Antibody Fv design against a SpoVG family protein

The target was a SpoVG family protein from the Microgenomates group: MEMRDVKIKVFIKDKGNLIANANVSINTVLFSFVTIKGFQIWKSDRFNERLQEQVNITPPTKQTYGRYTPQVFFEDKNKWFELEQMVYDAFNTERQKGNSKPATEEVNIDDIPDNL

The starting Fv, numbered sequentially along each chain, was: VH: EVQLQESGPSLVKPSQTLSLTCSVTGDSITRHAWSWIRKFPGNKLEYMGYIYNERNTNYHPSLKSRISITRDTSKNQHYLQLSSVTTEDTATYYCANGNPGYWGEGTLVTVSA VL: DIVLTQSPATLSVTPGDSVSLSCRASQSDNIPIHWYQQKSHESPRLLIKYVSLRMSGIPSRFSGSGSGTDFTLSINSVETEDFGMYFCQQYEKPPYTFGGGTKLEIK

Predicted complex (target, then binder):
């Protein structure tokens, strides 16, 4: 998977255990770039050995009957780990910009987790 | 940009404790695990361990009785202590973030009488 | 412990040759392999994560492949700056382990 085939935009959250959202655009053979919105980066109580931080990254979910169900599934888990790392790297880059603080980029978020 | 720099003595006598400091700039050490790796003569790499926080450290089993990795968040530094060293601990010591992605420049430590 | 066995120990090649470096893992539980390059007097540099994800700034002549226990780093048309040591690594299960390395040297 080439870097230019994936574009990631991260939105830092300053609230609770959800610490960021990300939109992932993937260049597909059939449809050019397809954007998947609503990847989530969470604080976690478990150390993530792949990312070396207590975080968890999930694809977009939909809440049904009090449960969150993934709306996007990656059949090859090593390909998911590649994308997970790309999302984490983009998150880490964006988080470093906000060390001194920034506000306005928390605009629009996307996502309506409750209806996904 | 994250930068890491090792500091400490280049010569240590057998039975002493090797102490090294890693200074980190460009990110807070509280956001990530930080690790030590060493390269022996003969090009063998060993991942010595990491610290994420004071309750979450992991050490190579062969070093567990002699190693301590600690941090000082106010100085944005983390530290390696390796006790009871022998000439077999002669190596280039690297600090790094995590598993790792970014590496320091490395510091050669020679253990010699 | 997951042991990573790299072969060959040394590859002697002429610039322009294409080469493949092997890494074999002692366990096949879908443990992804990562690849590092280390030139003389430099710190290791991460080339590839998760078998095949080439890191930013790494030339396209480097590629990774493999599955199960057998993984390969390929260098298409070796350039003079590519000579040095190459290590595979796993960090899925502590203790994290490196392979013994392959030295790529000029013939």
């Amino acid at each position: 998977m080439e870097m230019r085939d994936v574009k990631i935009k991260v939105f830092i959250k300053d609230k609770g255990n959800l610490i960021a959202n990300a939109n992932v655009s993937i260049n597909t053979v059939l449809f050019s770039f397809v954007t998947i919105k609503g990847f989530q980066i969470w604080k976690s109580d478990r150390f993530n050995e792949r990312l070396q931080e207590q975080v968890n990254i999930t694809p977009p979910t939909k809440q049904t009957y009090g449960r969150y169900t993934p709306q996007v599934f990656f059949e090859d888990k090593n390909k998911w780990f590649e994308l997970e790392q790309m999302v984490y790297d983009a998150f880490n880059t964006e988080r470093q910009k906000g060390n001194s603080k920034p506000a306005t980029e928390e605009v629009n978020i996307d996502d309506i987790p409750d209806n996904l | 940009e994250v930068q890491l720099q090792e500091s400490g003595p280049s010569l240590v006598k057998p039975s002493q404790t090797l102490s090294l400091t890693c200074s980190v700039t460009g990110d807070s050490i509280t956001r990530h695990a930080w690790s030590w790796i060493r390269k022996f003569p003969g090009n063998k790499l060993e991942y010595m361990g990491y610290i994420y926080n004071e309750r979450n450290t992991n050490y190579h089993p062969s070093l567990k009785s002699r190693i301590s990795i600690t941090r000082d968040t106010s100085k944005n530094q983390h530290y390696l202590q390796l006790s009871s060293v022998t000439t077999e601990d002669t190596a280039t010591y690297y600090c790094a973030n995590g598993n790792p992605g970014y590496w320091g420049e490395g510091t050669l430590v020679t253990v010699s009488a | 412990d997951i042991v990573l066995t790299q072969s060959p120990a040394t590859l002697s090649v002429t610039p322009g040759d294409s080469v493949s470096l092997s890494c074999r893992a002692s366990q096949s539980d879908n443990i992804p392999i990562h690849w590092y390059q280390q030139k003389s007097h430099e710190s290791p540099r991460l080339l590839i994560k998760y078998v095949s994800l080439r890191m930013s700034g790494i030339p396209s002549r480097f590629s990774g492949s493999g599955s199960g226990t057998d993984f390969t780093l390929s260098i298409n048309s070796v350039e003079t700056e590519d000579f040095g040591m190459y290590f595979c690594q796993q960090y899925e299960k502590p203790p994290y382990t490196f392979g013994g390395g392959t030295k790529l040297e000029i013939k």

All structures were predicted, and every binding outcome was computed from them rather than measured.

In round 1, with VL R54Y in place, the binder was predicted to match the starting design. The CDR-L2 arginine had formed a salt bridge with target E2, whereas tyrosine simply rested against it, suggesting that the charge pair was dispensable. The mutation was not kept.

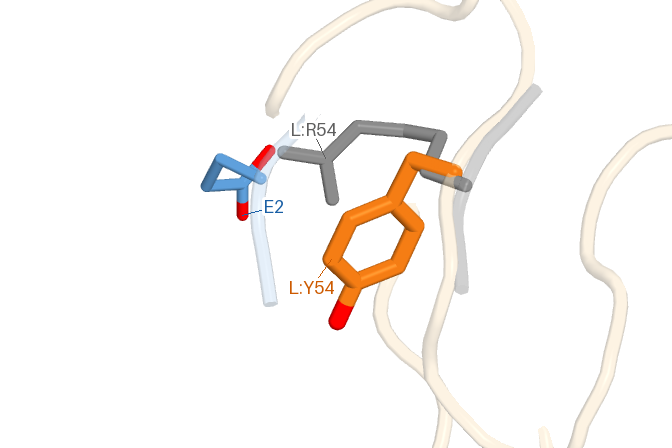
VL R54Y near target E2, with the old side chain in gray, the new one in orange and target residues in blue. These views use one predicted model apiece and draw its polar contacts as dashes; the text goes by what most predictions agree on, which may be fewer bonds.

After VL P94L/Y96R in round 2, the binder was predicted to bind more loosely. In CDR-L3, VL P94 had lain against target E49, and VL Y96 had hydrogen-bonded to target E49 and Q52. The variant could not be placed reliably, leaving the cause unresolved, and it was dropped.

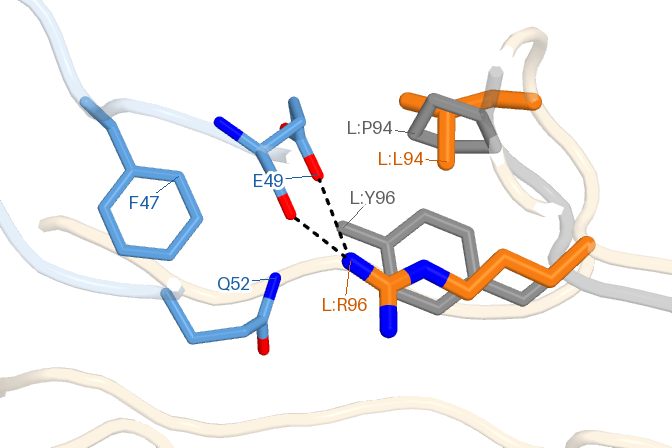
VL P94L/Y96R with target F47, E49 and Q52.

In round 3, VH R31Y rendered the binder more potent in the prediction. The CDR-H1 arginine had hydrogen-bonded to target N99 but pressed its positive charge against target R95. Tyrosine kept the contact with R95, probably benefiting from the lost repulsion and from an aromatic face suited to arginine. VL E92 also gained a salt bridge with target R50. This became the best design so far.

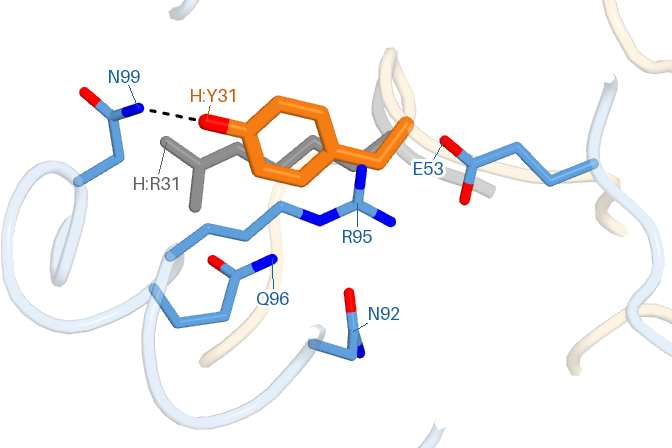
VH R31Y near target R95, Q96 and N99, with the old binder laid onto the new pose.

With VH Y52D/G98R in round 4, the binder was predicted to fall far below the best design so far. VH Y52 in CDR-H2 had covered target F47, E53 and Q54, while VH G98 in CDR-H3 only grazed target Q52. No dependable pose emerged. An acid beside target E53 or a bulky arginine replacing glycine could each have been responsible, and both were discarded.

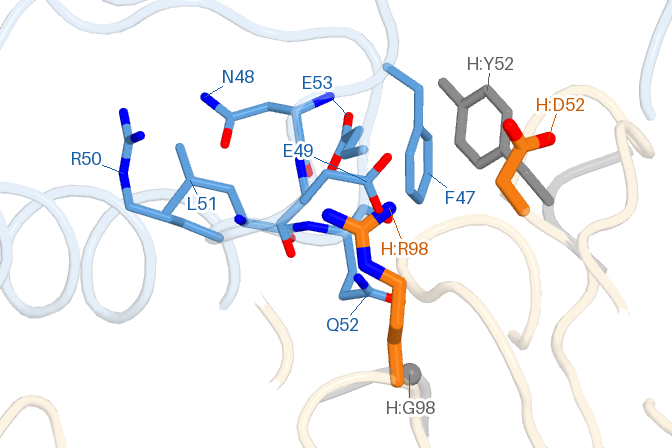
VH Y52D/G98R laid onto the earlier design's pose, beside target F47 through E53.

After VH D27N/R55S and VL Y50F/Y96A in round 5, the binder was expected to bind about as before. VH N27 preserved the hydrogen bond to target Q96, and VH position 55 stayed clear of the target. VL F50 still lay against target F81, E82 and Q85 but had no hydroxyl to bond with Q85. VL A96 gave up the bonds to target E49 and Q52, perhaps offset by a new one from VH Y50 to E49. None was kept.

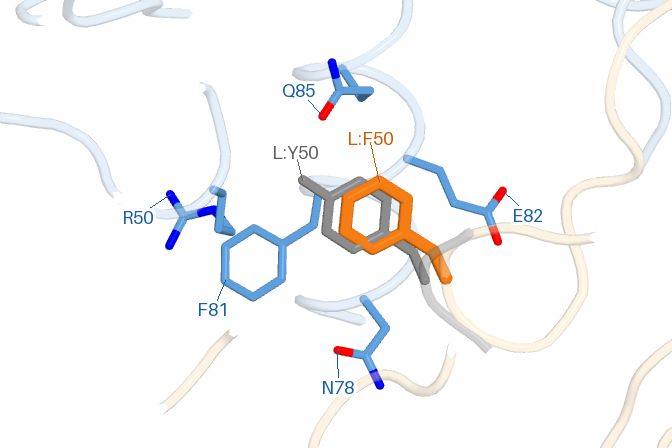
VL Y50F with target R50, F81, E82 and Q85.

In round 6, VH T30Q/Y52N/G98T and VL V51N left predicted potency about the same. VH N52 retained contact with target F47 and hydrogen-bonded to target Q54, so a ring was apparently not essential there. VH T98 settled against target Q52, while VH Q30 and VL N51 only brushed target N99 and N78, respectively. The set was not carried forward.

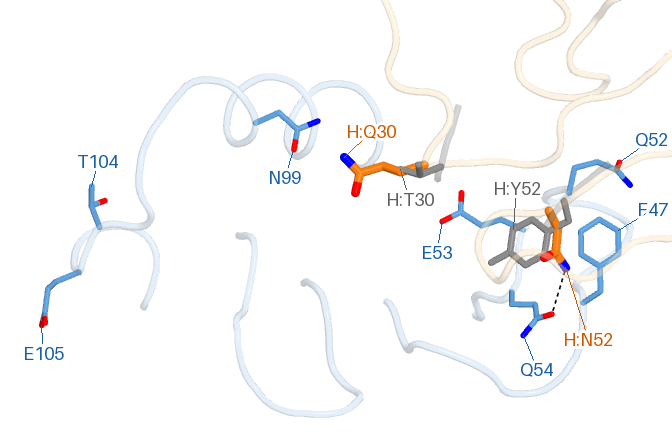
VH T30Q/Y52N with target F47, E53, Q54 and N99.

With VH Y31D in round 7, the binder was predicted to underperform the best design so far by a wide margin. Aspartate might have been expected to pair with target R95, but the model found no convincing pose. The tyrosine's broad surface may have mattered more than an opposite charge, and it stayed.

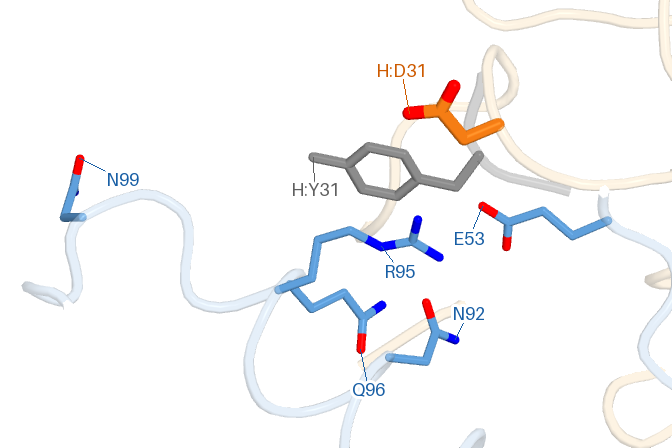
VH Y31D with target E53, R95 and Q96.

After VH Y31R and VL N30D in round 8, the binder was predicted to bind more loosely. Arginine again brought like charge against target R95, and the salt bridge from VL E92 to target R50 disappeared. VL D30 skimmed target K77 and N78 just as asparagine had. Together with round 3, this pointed toward the arginine as the cause. Neither mutation was kept.

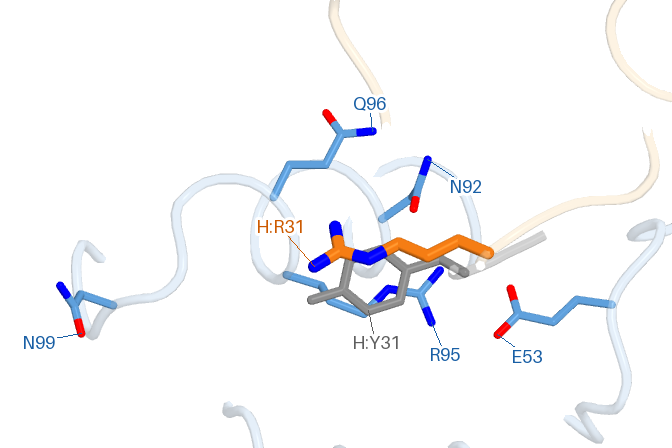
VH Y31R with target R95, Q96 and N99.

In round 9, VH H32Q and VL P94T raised predicted potency. VH H32 had leaned on target E53, whereas glutamine lay against target Y88 and hydrogen-bonded to it. VL T94 made weaker contact with target E49 than proline had, and VH N99 regained a bond to the backbone of target R50. The glutamine's contacts offered a plausible explanation, though it was not tested alone. Both mutations entered the best design so far.

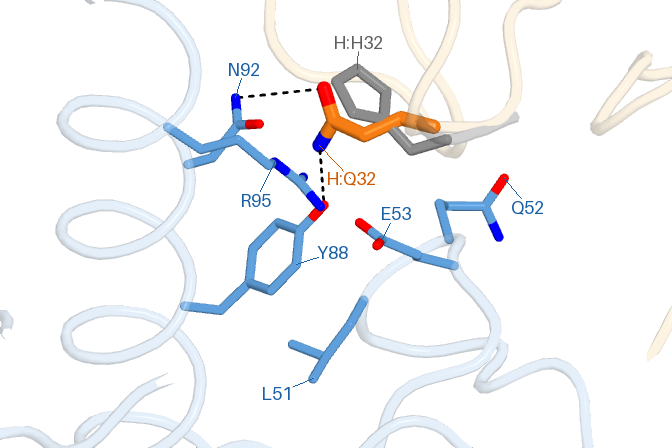
VH H32Q with target L51, Q52, E53 and Y88.

With VH S28D/N53L/G98A and VL Y50N in round 10, the binder was predicted to fare far worse, and its pose was uncertain. VL Y50 had spanned target F81, E82 and Q85, a helical surface that asparagine would probably cover poorly. VH S28 had bonded to target Q96 through its backbone, while VH N53 and G98 had made only glancing contacts. No single mutation could be blamed, and all were dropped.

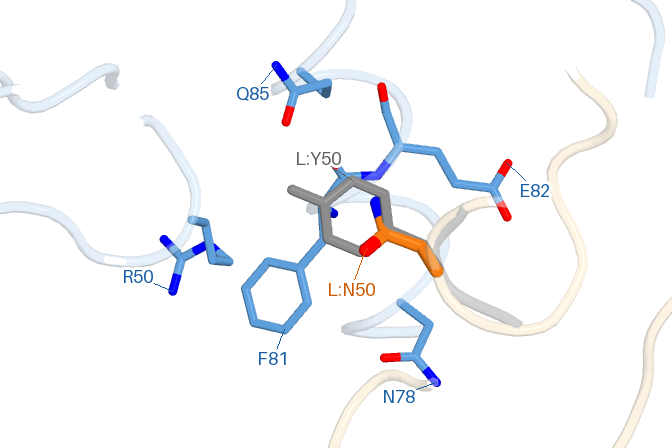
VL Y50N laid onto the earlier design's pose, near target F81, E82 and Q85.

After VH Y50R/P100K in round 11, the binder was predicted to bind tighter. The CDR-H2 arginine kept the tyrosine's contact with target F47 and added a salt bridge to target E49, apparently suiting both an aromatic and an acidic neighbor. VH K100 just reached target N92, and VH Q32 gained a bond to the backbone of target L51. The pair, whose effects were not separated, joined the best design so far.

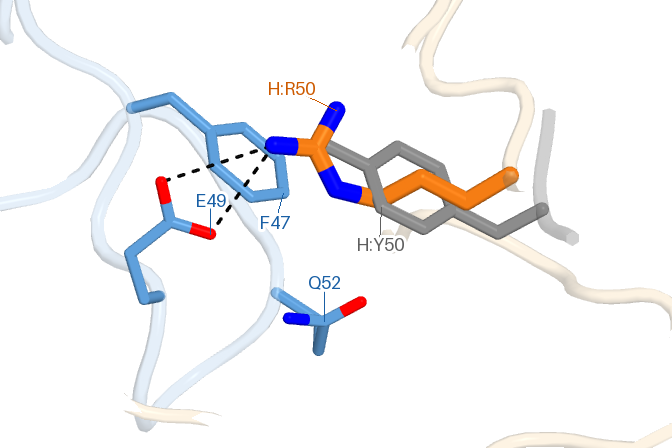
VH Y50R with target F47, E49 and Q52.

In round 12, VH Y31Q and VL S52E/E92Q/Y96W lowered predicted potency. VH Q31 still touched target R95 and hydrogen-bonded to target Q96. VL E52 paired with target K79 but brought negative charge near target E82, formerly the serine's hydrogen-bond partner. VL Q92 lost the salt bridge to target R50, and VL W96 lost the bonds to target E49 and Q52. These losses may have outweighed the gains, and the set was dropped.

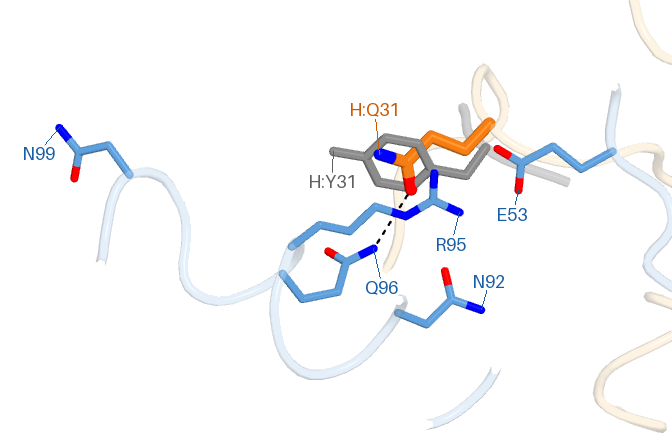
VH Y31Q with target R95 and Q96.

With VH Y52W and VL Y50K in round 13, the binder was predicted to trail the best design so far badly. VH W52 met the same target residues as tyrosine. VL K50 hydrogen-bonded to target Q85 and the backbone of target R50 but no longer covered target F81 and E82. VH Q32 also lost its hold on target L51 and Q52. Alongside rounds 5 and 10, this suggested that VL position 50 favored a ring, although the tryptophan could have contributed. Neither was kept.

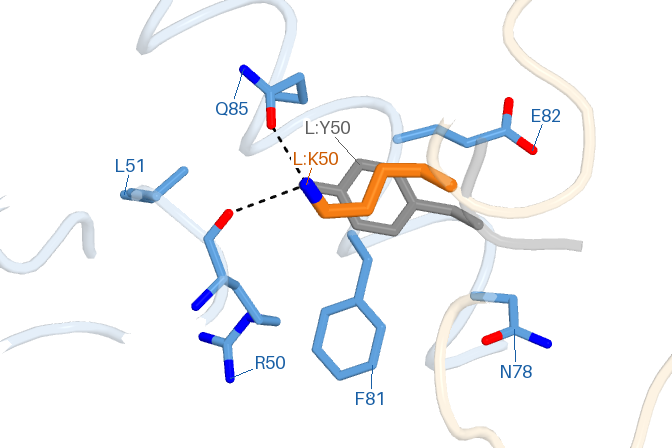
VL Y50K with target R50, F81, E82 and Q85.

After VL L53D in round 14, the binder was expected to bind much as before. Aspartate sat against target E82 as leucine had, now with like charge, and VL S52 lost its hydrogen bond to E82. The contacts did not explain why this was tolerated. The best design so far was unchanged.

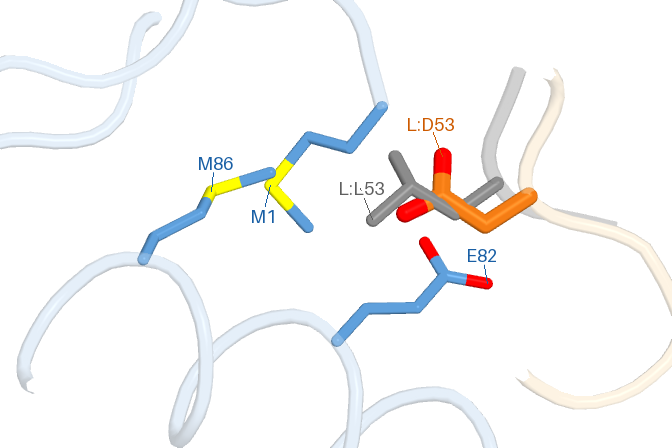
VL L53D with target M1, E82 and M86.

In round 15, VH S28T/G98T and VL N30D/L53D made the binder more potent in the model. VH T98 rested against target Q52, where glycine had made no lasting contact, and VL D30 made fuller contact with the positively charged target K77. VH T28 remained at the fringe of target Q96, and VL D53 again sat beside target E82. Since L53D alone had changed little, the gain probably involved the others, although G98T and N30D had each appeared earlier in sets that brought no improvement. All four were kept.

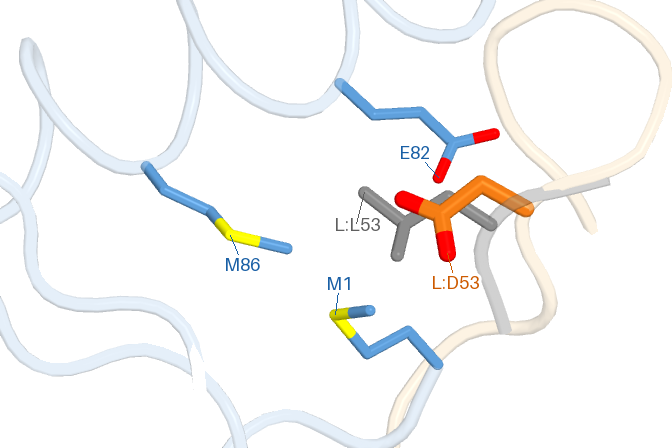
VL L53D beside target M1, E82 and M86.

With VL Y91K in round 16, the binder was predicted to perform far below the best design so far. The CDR-L3 tyrosine had lain across target E49 and R50. The lysine variant had no trustworthy pose, perhaps because it removed the ring and put positive charge beside target R50. It was discarded.

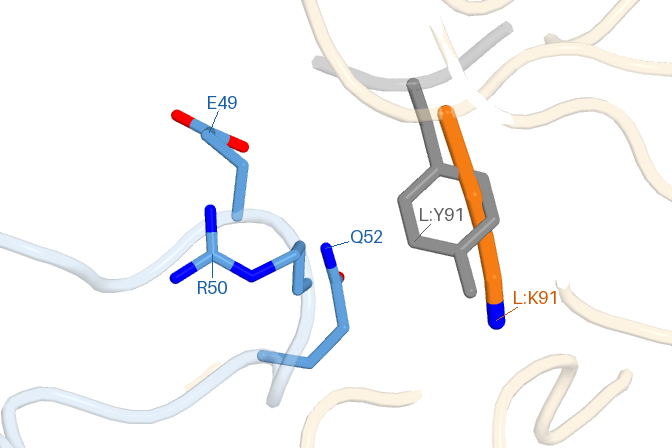
VL Y91K with target E49, R50 and Q52.

The best design overall came from round 15 and was predicted, with a confidently modelled interface, to bind far better than the start. It carried VH S28T/R31Y/H32Q/Y50R/G98T/P100K and VL N30D/L53D/P94T: VH: EVQLQESGPSLVKPSQTLSLTCSVTGDTITYQAWSWIRKFPGNKLEYMGRIYNERNTNYHPSLKSRISITRDTSKNQHYLQLSSVTTEDTATYYCANTNKGYWGEGTLVTVSA VL: DIVLTQSPATLSVTPGDSVSLSCRASQSDDIPIHWYQQKSHESPRLLIKYVSDRMSGIPSRFSGSGSGTDFTLSINSVETEDFGMYFCQQYEKTPYTFGGGTKLEIK

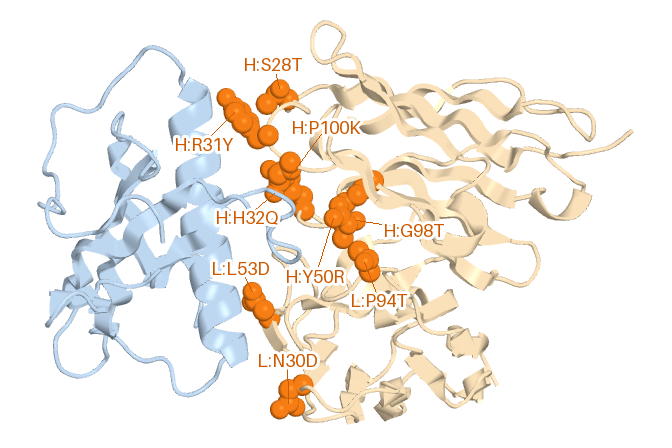
The final complex, with the target in pale blue, the binder in pale orange and side chains that differ from the start as orange spheres.

The predictions favored a binder that gripped the target loop from F47 to Q54 together with the helical surface from K77 to Q96. The clearest preferences, from single mutations, were for tyrosine at VH 31 against target R95 and at VL 91 against target E49 and R50. Combined mutations supported an aromatic ring at VL 50 over target F81, E82 and Q85, glutamine at VH 32 by target Y88, and threonine at VH 98 against target Q52. They also supported complementary charges on the loop, with VH R50 facing target E49 and VL E92 facing target R50. Neutral hydrogen-bonding side chains at VH 52 and VL 96 suited the loop as well, though each position tolerated a smaller residue in one combination.

The predictions argued against arginine or aspartate at VH 31, lysine at VL 91 and, less certainly, losing the ring at VL 50 or introducing charges at VH 52 and 98 together. VL 53 and 54 were more forgiving. An opposite charge nearby was not enough to justify replacing a well-seated tyrosine.